# Designing a helical minibinder against a DUF192 protein

This site on a DUF192 domain-containing protein from Eubacteriales poses a problem of mixed chemistry. A helix and nearby loops expose aromatic rings and leucines among arginines, other polar side chains and backbone groups. A binder has to cover the hydrophobic surface while compensating the polar groups that it takes out of water.

Target sequence: MTTVSLENFRTGETIASSVMYADSFWPRLRGLLGRSPLKPYEGLWLIPCQQVHMFGMKYSLSIWFINSRGEVCYILDQLKPGKISPHIKEASSILELPVGWAQKTGTRVGDVLIQSVNH

Starting binder: QDILELLEEAVNDASSDEEVEELFEEIFALFKEASRRDKETFIEIVEELVENLENRYKDVVEEALEEFEEEVQ

Folding the sequences together gives this model.
């Protein structure tokens, strides 16, 4: 799978150095089967996606909703195992990151993420 | 993580045929909503899983594979 790096345009902070793109099937299947949390600066970008669930997960995630303009339009900085996110109609994709990552990086709703394809 | 490795671990850790059946029923619910491309890719992974299995659950997984194959027809 292709990976990308992400940076917050406003703050210049590195959000992630290894983000994988996925449709909704594979991340959900991995959650059902897999048990390993994301490592720092890893991420999974679900495209297209407007809602996620944490059924079968054993760890929390930071869930960022991204609209068609590349802006963060909603953030759940800790979505616990067994929970389901709201359905965010404005969102076109969802970025899964390590728990607490919005607070750690100073990212907030309205921020624009800049992506670069990794070598 | 490699999906095949995760499947092998889940199946090999099962305590009964029923646990394997329940696992694949949950997977099938996700599978029905997948794109055709992802369905076909997953079927290839399950085919390899069946080839790799050396235990009693091989037949149960083969039955699940047949169901997955029927869904993409």

All structures and outcomes here are computed predictions, and none comes from an experiment. Each variant is made from the best design so far, called the parent, and compared with it. Replacements are always in the binder.

## Ile27Thr, Phe31Pro and Asp38Lys

In the binder's second helix, Ile27 rests against target Leu29 and Phe31 grazes target Phe25. Asp38, in the third, hydrogen-bonds to target Trp26. Given these replacements, the variant is expected to fall short of the parent in binding. No reliable complex emerges. Proline may disrupt the helix, though its effect is not isolated.

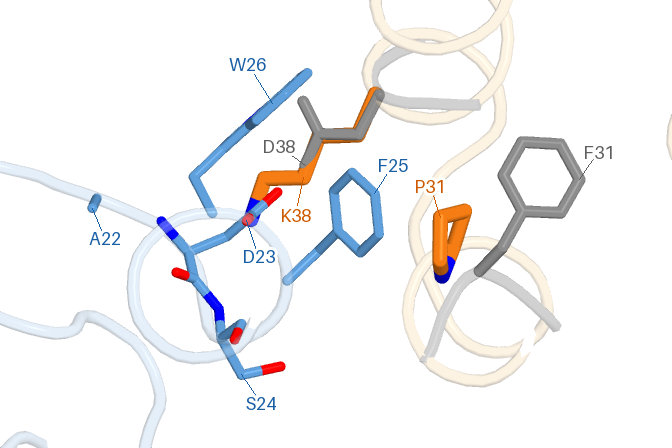
Asp38Lys and Phe31Pro near target Asp23, Phe25 and Trp26, with old side chains gray, new ones orange and target residues blue. The close-ups each come from a single predicted structure, whose polar contacts are dashed; only those that persist from model to model count as bonds in the text.

## Ile3Phe and Asp38Arg

Ile3, in the first helix, touches target Trp26, Leu29 and Arg30, while Asp38 lies near the like charge of target Asp23. Calculations indicate that the pair disfavors complex formation, and the binder's placement becomes uncertain. Relief of repulsion may not repay a crowding ring or the removal of aspartate's bond to Trp26.

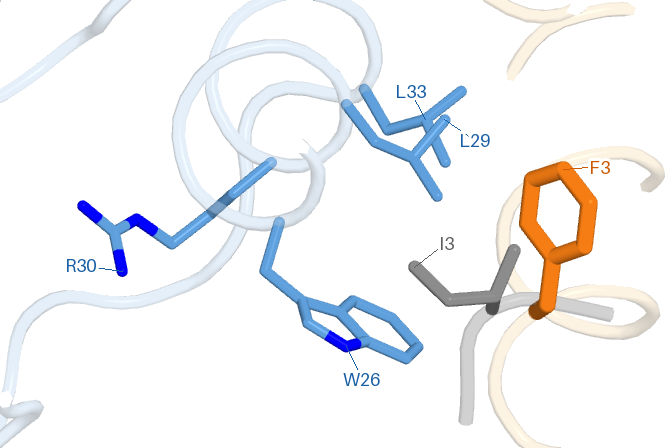
Ile3Phe beside target Trp26, Leu29, Arg30 and Leu33.

## Leu23Glu and Leu30Val

On the second helix, Leu23 brushes target Leu33, and Leu30 contacts target Phe25, Arg28 and Leu29. The change decreases predicted affinity and leaves no dependable pose. Both replacements plausibly weaken hydrophobic packing.

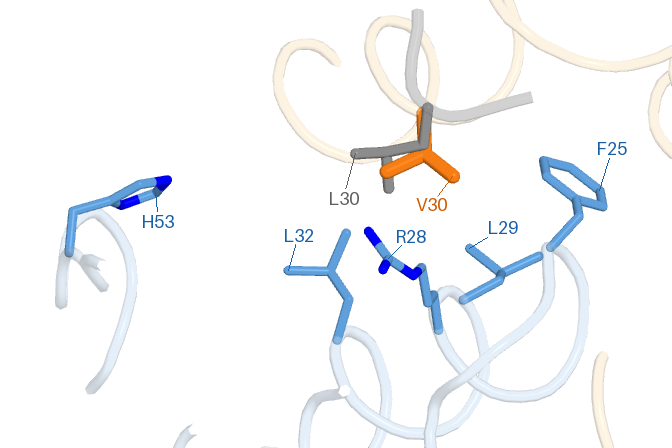
Leu30Val among target Phe25, Arg28 and Leu29.

## Leu30Tyr and Phe42Asn

Leu30 shares target Phe25 and Leu29 with third-helix Phe42, which also meets target Trp26. This variant is expected to bind less well than the parent. Its contacts cannot be assigned, but asparagine removes an aromatic surface and tyrosine may be too bulky.

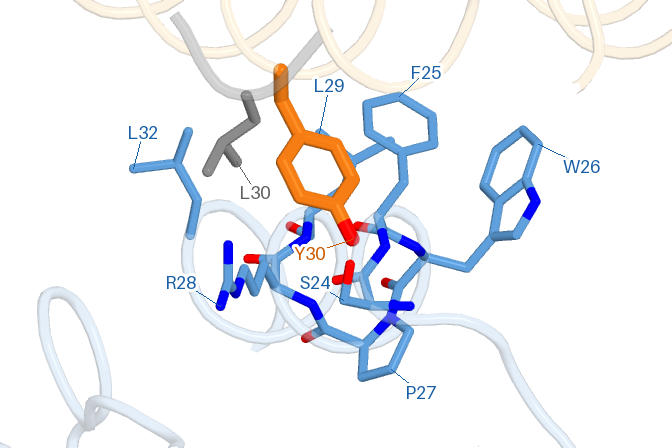
Leu30Tyr near target Phe25, Arg28, Leu29 and Leu32.

## Gln1Ser, Leu6Met and Leu30Ile

Terminal Gln1 has no lasting contact, first-helix Leu6 touches target Arg30 and Leu33, and Leu30 faces the target helix. The replacements are computed to be about neutral toward complex formation, and the parent stays. Met6 and Ile30 keep the same partners, suggesting tolerance for similar hydrophobic side chains.

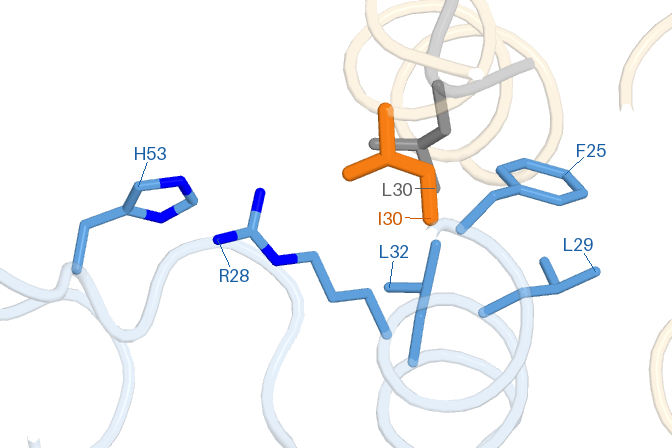
Leu30Ile beside target Phe25, Arg28 and Leu29.

## Glu26Ile

Glu26, on the second helix, lies against target Leu32. The replacement increases predicted affinity and is carried forward. Ile26 keeps that contact and adds target Gln51, while binder Glu33 gains a salt bridge to target Arg28. A compact hydrocarbon probably suits the neighboring leucine better than a carboxylate that is costly to dehydrate.

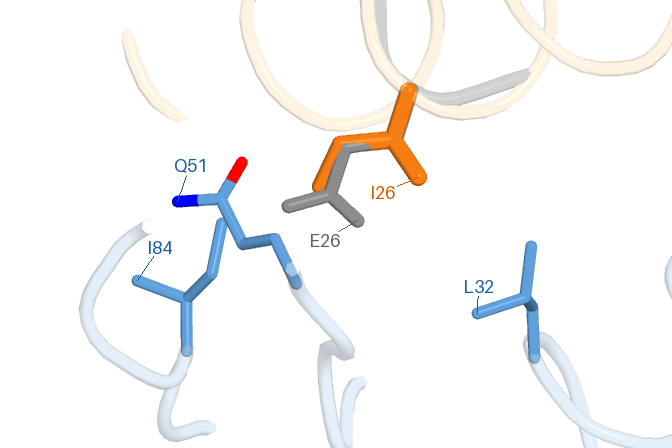
Glu26Ile with target Leu32, Gln51 and Ile84.

## Glu19Pro and Ala34Leu

Glu19, in the second helix, touches target Phe55, and Ala34, in the following loop, touches target Phe25. With both replaced, the variant is expected to fall far short of the parent. No convincing pose is found. Proline could distort the helix, and leucine could crowd Phe25.

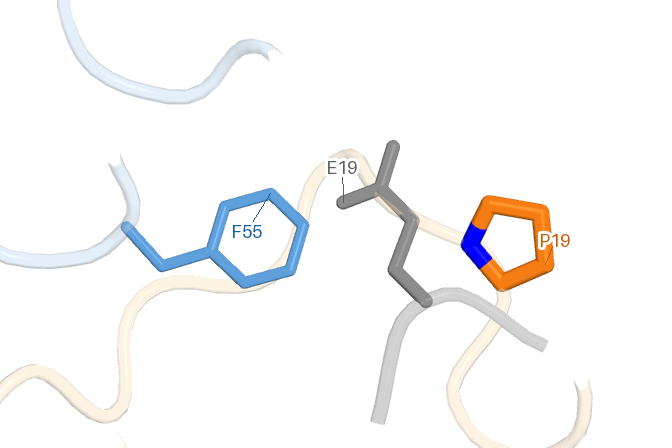
Glu19Pro next to target Phe55.

## Ala10Leu, Leu30Gln and Asn52Arg

First-helix Ala10 only skims target Leu33, Phe55 and Gly56. Leu30 contacts target Phe25, Arg28, Leu29 and Leu32, while third-helix Asn52 has no regular partner. Calculations indicate that the combination strongly favors complex formation, and it becomes the parent.

Leu10 now packs against Leu33 and Phe55. Gln30 retains Phe25 and Leu32 and hydrogen-bonds to Arg28 and the backbone of target Pro48. Arg52 makes no steady contact, and binder Glu33 loses its salt bridge. Filling a gap and satisfying polar groups probably help, though no replacement can be credited alone.

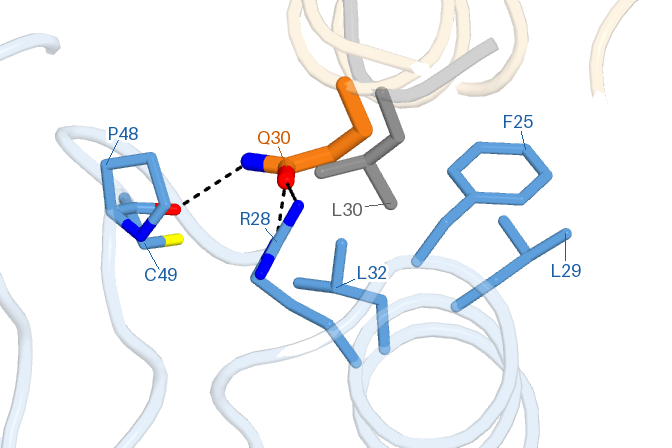
Leu30Gln among target Phe25, Arg28, Leu32 and Pro48.

## Ile26Phe and Thr41Glu

Ile26 now nestles among target Leu32, Gln51, Val52, His53 and Ile84, and third-helix Thr41 touches target Trp26. The change sharply decreases modelled affinity. Both positions keep their partners, but binder Glu22 and Leu23 lose Ile84 and His53 respectively, and Gln30 loses its bond to target Arg28. The larger ring may push its neighbors off the target.

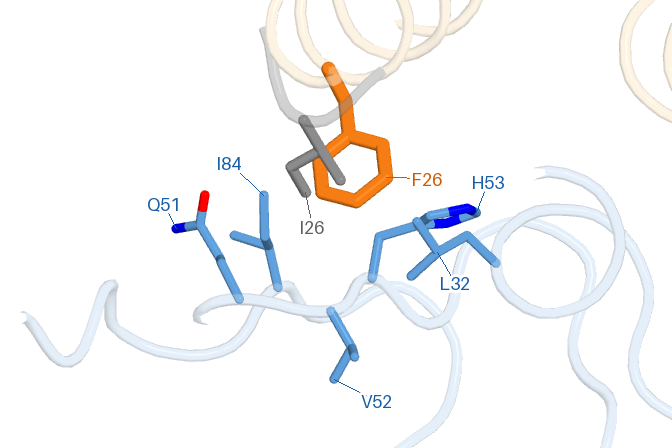
Ile26Phe among target Leu32, Gln51, Val52, His53 and Ile84.

## Leu23Ile, Gln30Asp and Asp38Val

Leu23 contacts target His53 and Phe55, Gln30 bonds to target Arg28 and Pro48, and Asp38 bonds to target Trp26. Given these replacements, binding is expected to be much weaker, and the pose is unresolved. Aspartate is shorter than glutamine and cannot donate a hydrogen bond to a backbone carbonyl, which may contribute.

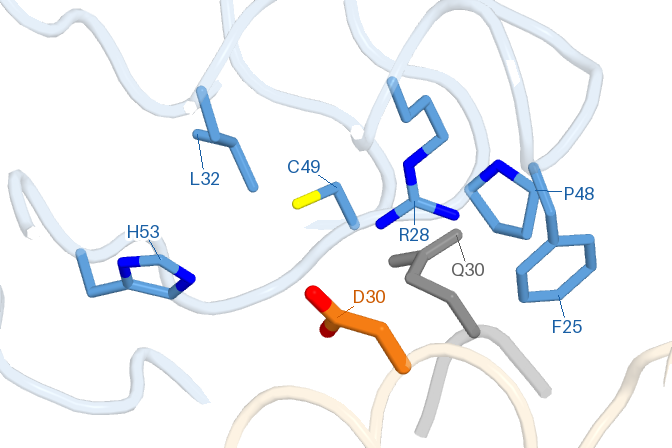
Gln30Asp near target Phe25, Arg28 and Pro48.

## Leu10Val and Gln30Met

Leu10 covers target Leu33 and Phe55, while Gln30 links target Arg28 and Pro48. Calculations indicate that this pair strongly disfavors the complex, with no trustworthy placement. Valine has less reach and methionine lacks the amide, so both interactions may suffer.

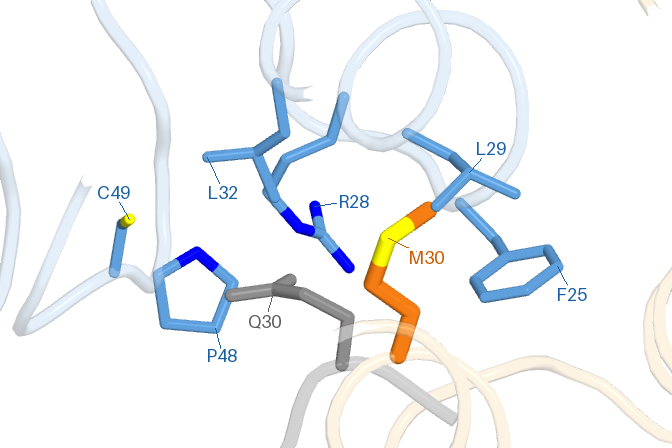
Gln30Met near target Arg28, Leu32 and Pro48.

## Glu25Arg

Glu25 sits on the second helix without a consistent target contact. Reversing its charge greatly decreases predicted affinity. Arg25 hydrogen-bonds to target Gln51, but binder Ile26 loses target Leu32 and Val52, and Gln30 loses target Phe25. The new bond seems to come at the expense of nearby packing.

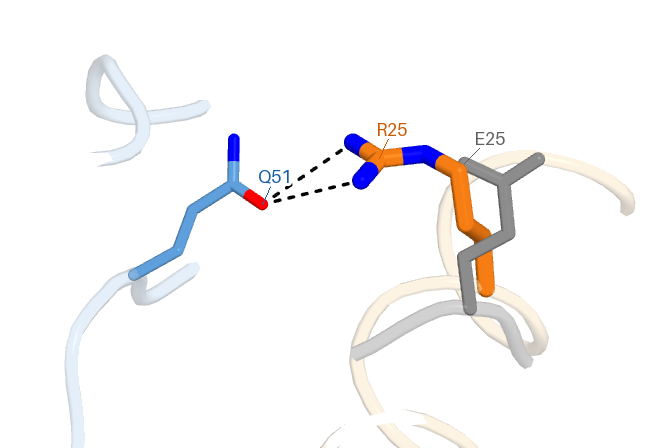
Glu25Arg beside target Gln51.

## Ala34Met

The loop residue Ala34 rests on target Phe25. With methionine here, the variant is expected to bind far less well than the parent. Met34 still touches Phe25, but binder Asp38 loses that ring and Ile26 loses target Leu32. As with leucine earlier, added bulk may prevent close seating.

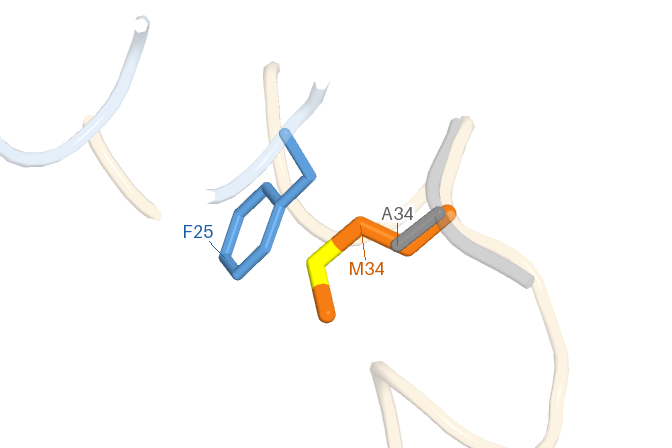
Ala34Met against target Phe25.

## Asp2Ser and Thr41Glu

Asp2, near the amino terminus, has no stable partner, and Thr41 contacts target Trp26. The pair is computed to favor complex formation, and both are kept. Ser2 grazes target Arg30 and Glu41 stays on Trp26, which hardly explains the gain. The result does point to Ile26Phe as the likelier liability when it accompanied Thr41Glu.

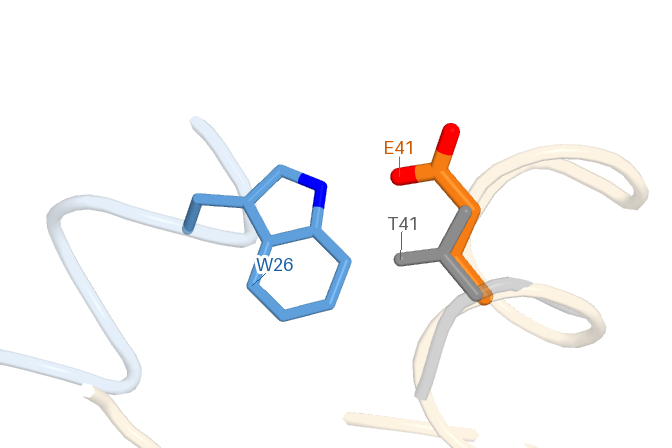
Thr41Glu beside target Trp26.

## Glu22Ile and Glu69Lys

Second-helix Glu22 touches target Phe55 and Ile84, while fourth-helix Glu69 has no steady contact. The change increases predicted affinity and gives the next parent. Ile22 contacts only Ile84, and Lys69 remains unengaged. Binder Gln30 regains target Phe25 and Glu33 meets target Pro48, although the first helix loses some packing. A nonpolar partner may suit Ile84, but the shift in overall charge could also matter.

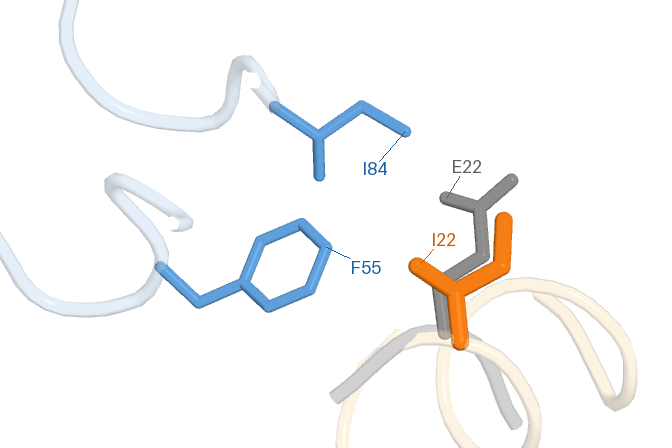
Glu22Ile near target Phe55 and Ile84.

## Glu33Ala and Val46Met

Glu33 ends the second helix against target Pro48, and third-helix Val46 has no persistent partner. The variant is expected to roughly equal the parent, which is retained. Neither new residue engages the target, so the Glu33 contact appears dispensable.

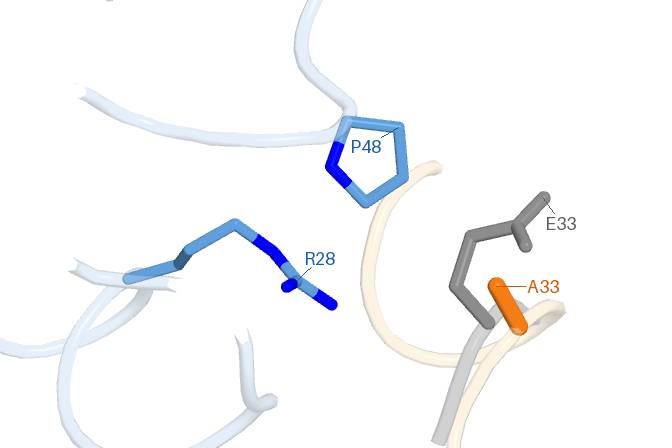
Glu33Ala near target Arg28 and Pro48.

## Ser15Lys, Ile27Val and Glu71Asp

Ile27 contacts target Leu29, whereas loop Ser15 and fourth-helix Glu71 have no regular partners. Calculations indicate that these replacements strongly disfavor binding. Val27 still reaches Leu29, but binder Gln30 loses its packing with target Phe25 and Arg28 and its bond to target Pro48. The shorter side chain may shift how the helix sits.

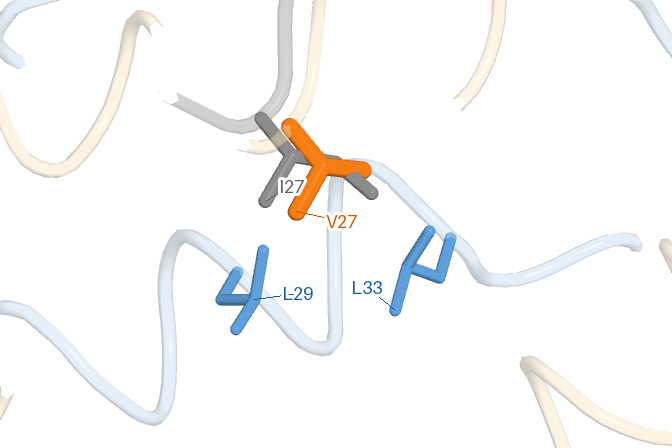
Ile27Val beside target Leu29 and Leu33.

## Ile27Val and Glu33Ala

In the parent, Ile27 meets target Leu29 and Glu33 meets target Pro48. The change decreases modelled affinity. Val27 keeps its partner, Ala33 has none, and binder Gln30 again loses target Phe25, despite added first-helix contacts. Since Glu33Ala is tolerated alongside Val46Met, valine is the likelier cause.

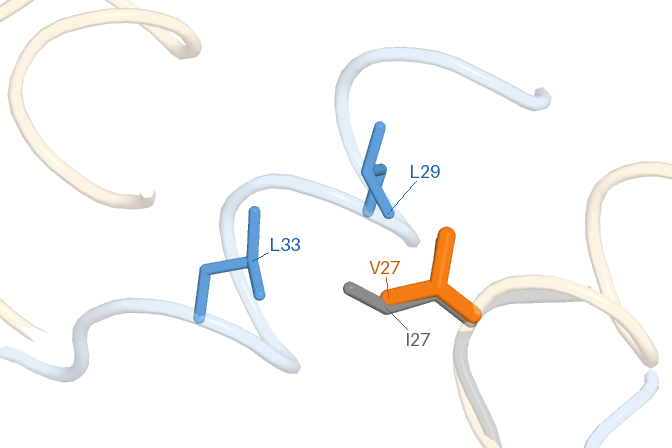
Ile27Val with target Leu29 and Leu33.

## Glu19Ile, Glu33Asp and Asp38Val

Glu19 touches target Phe55, Glu33 touches target Pro48, and Asp38 hydrogen-bonds to target Trp26. Given these replacements, the variant is expected to fall far below the parent in binding. Ile19 keeps Phe55, Asp33 disengages, and Val38 lies against target Phe25 and Trp26 without the hydrogen bond. Binder Gln30 also loses its bond to Pro48, and Leu10 trades Phe55 for target Leu33. The lost polar interactions may outweigh the added packing.

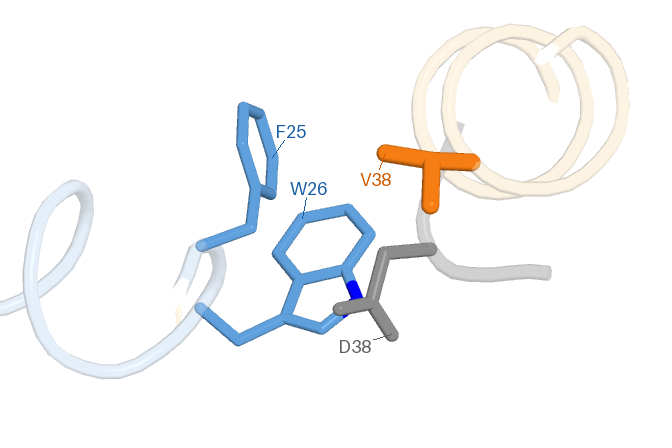
Asp38Val beside target Phe25 and Trp26.

## The resulting design

The best design carries Asp2Ser, Ala10Leu, Glu22Ile, Glu26Ile, Leu30Gln, Thr41Glu, Asn52Arg and Glu69Lys, and is predicted to bind far better than the starting binder.

Final sequence: QSILELLEELVNDASSDEEVEILFEIIFAQFKEASRRDKEEFIEIVEELVERLENRYKDVVEEALEEFKEEVQ

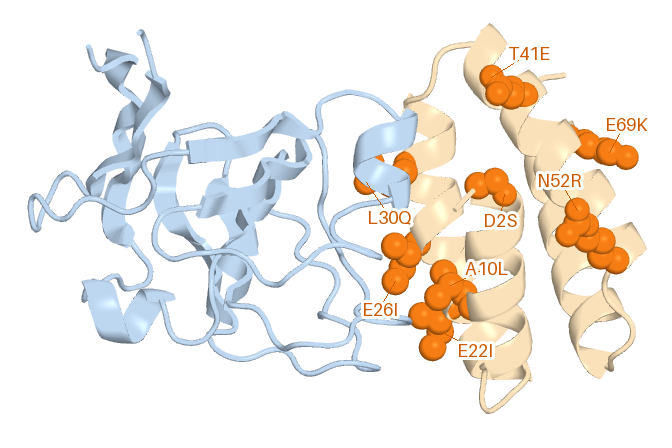
The final complex, with the target pale blue, the binder pale orange and side chains that differ from the start as orange spheres.

## What this target wants

The predictions favor hydrophobic cover for target Phe25, Trp26 and Leu29, supplied by binder Ile3, Ile27, Phe31, Phe42 and Ile45. Against the target's loops they favor aliphatic side chains: binder Leu10 and Leu23 at Phe55, Ile22 at Ile84, and Ile26 at Gln51 and His53. Of these, only the benefit of Ile26 is shown in isolation.

They also favor well-placed polar groups within that packing: a glutamine at binder position 30 to bridge target Arg28 and the Pro48 backbone, and an aspartate at 38 to bond with target Trp26. Both preferences are inferred from combined replacements.

In the binder, the predictions argue against bulk at 34, an aromatic ring at 26, a shorter side chain at 27, arginine at 25 and probably proline in the second helix. An added contact is unlikely to pay if it unseats binder Ile26 or Gln30.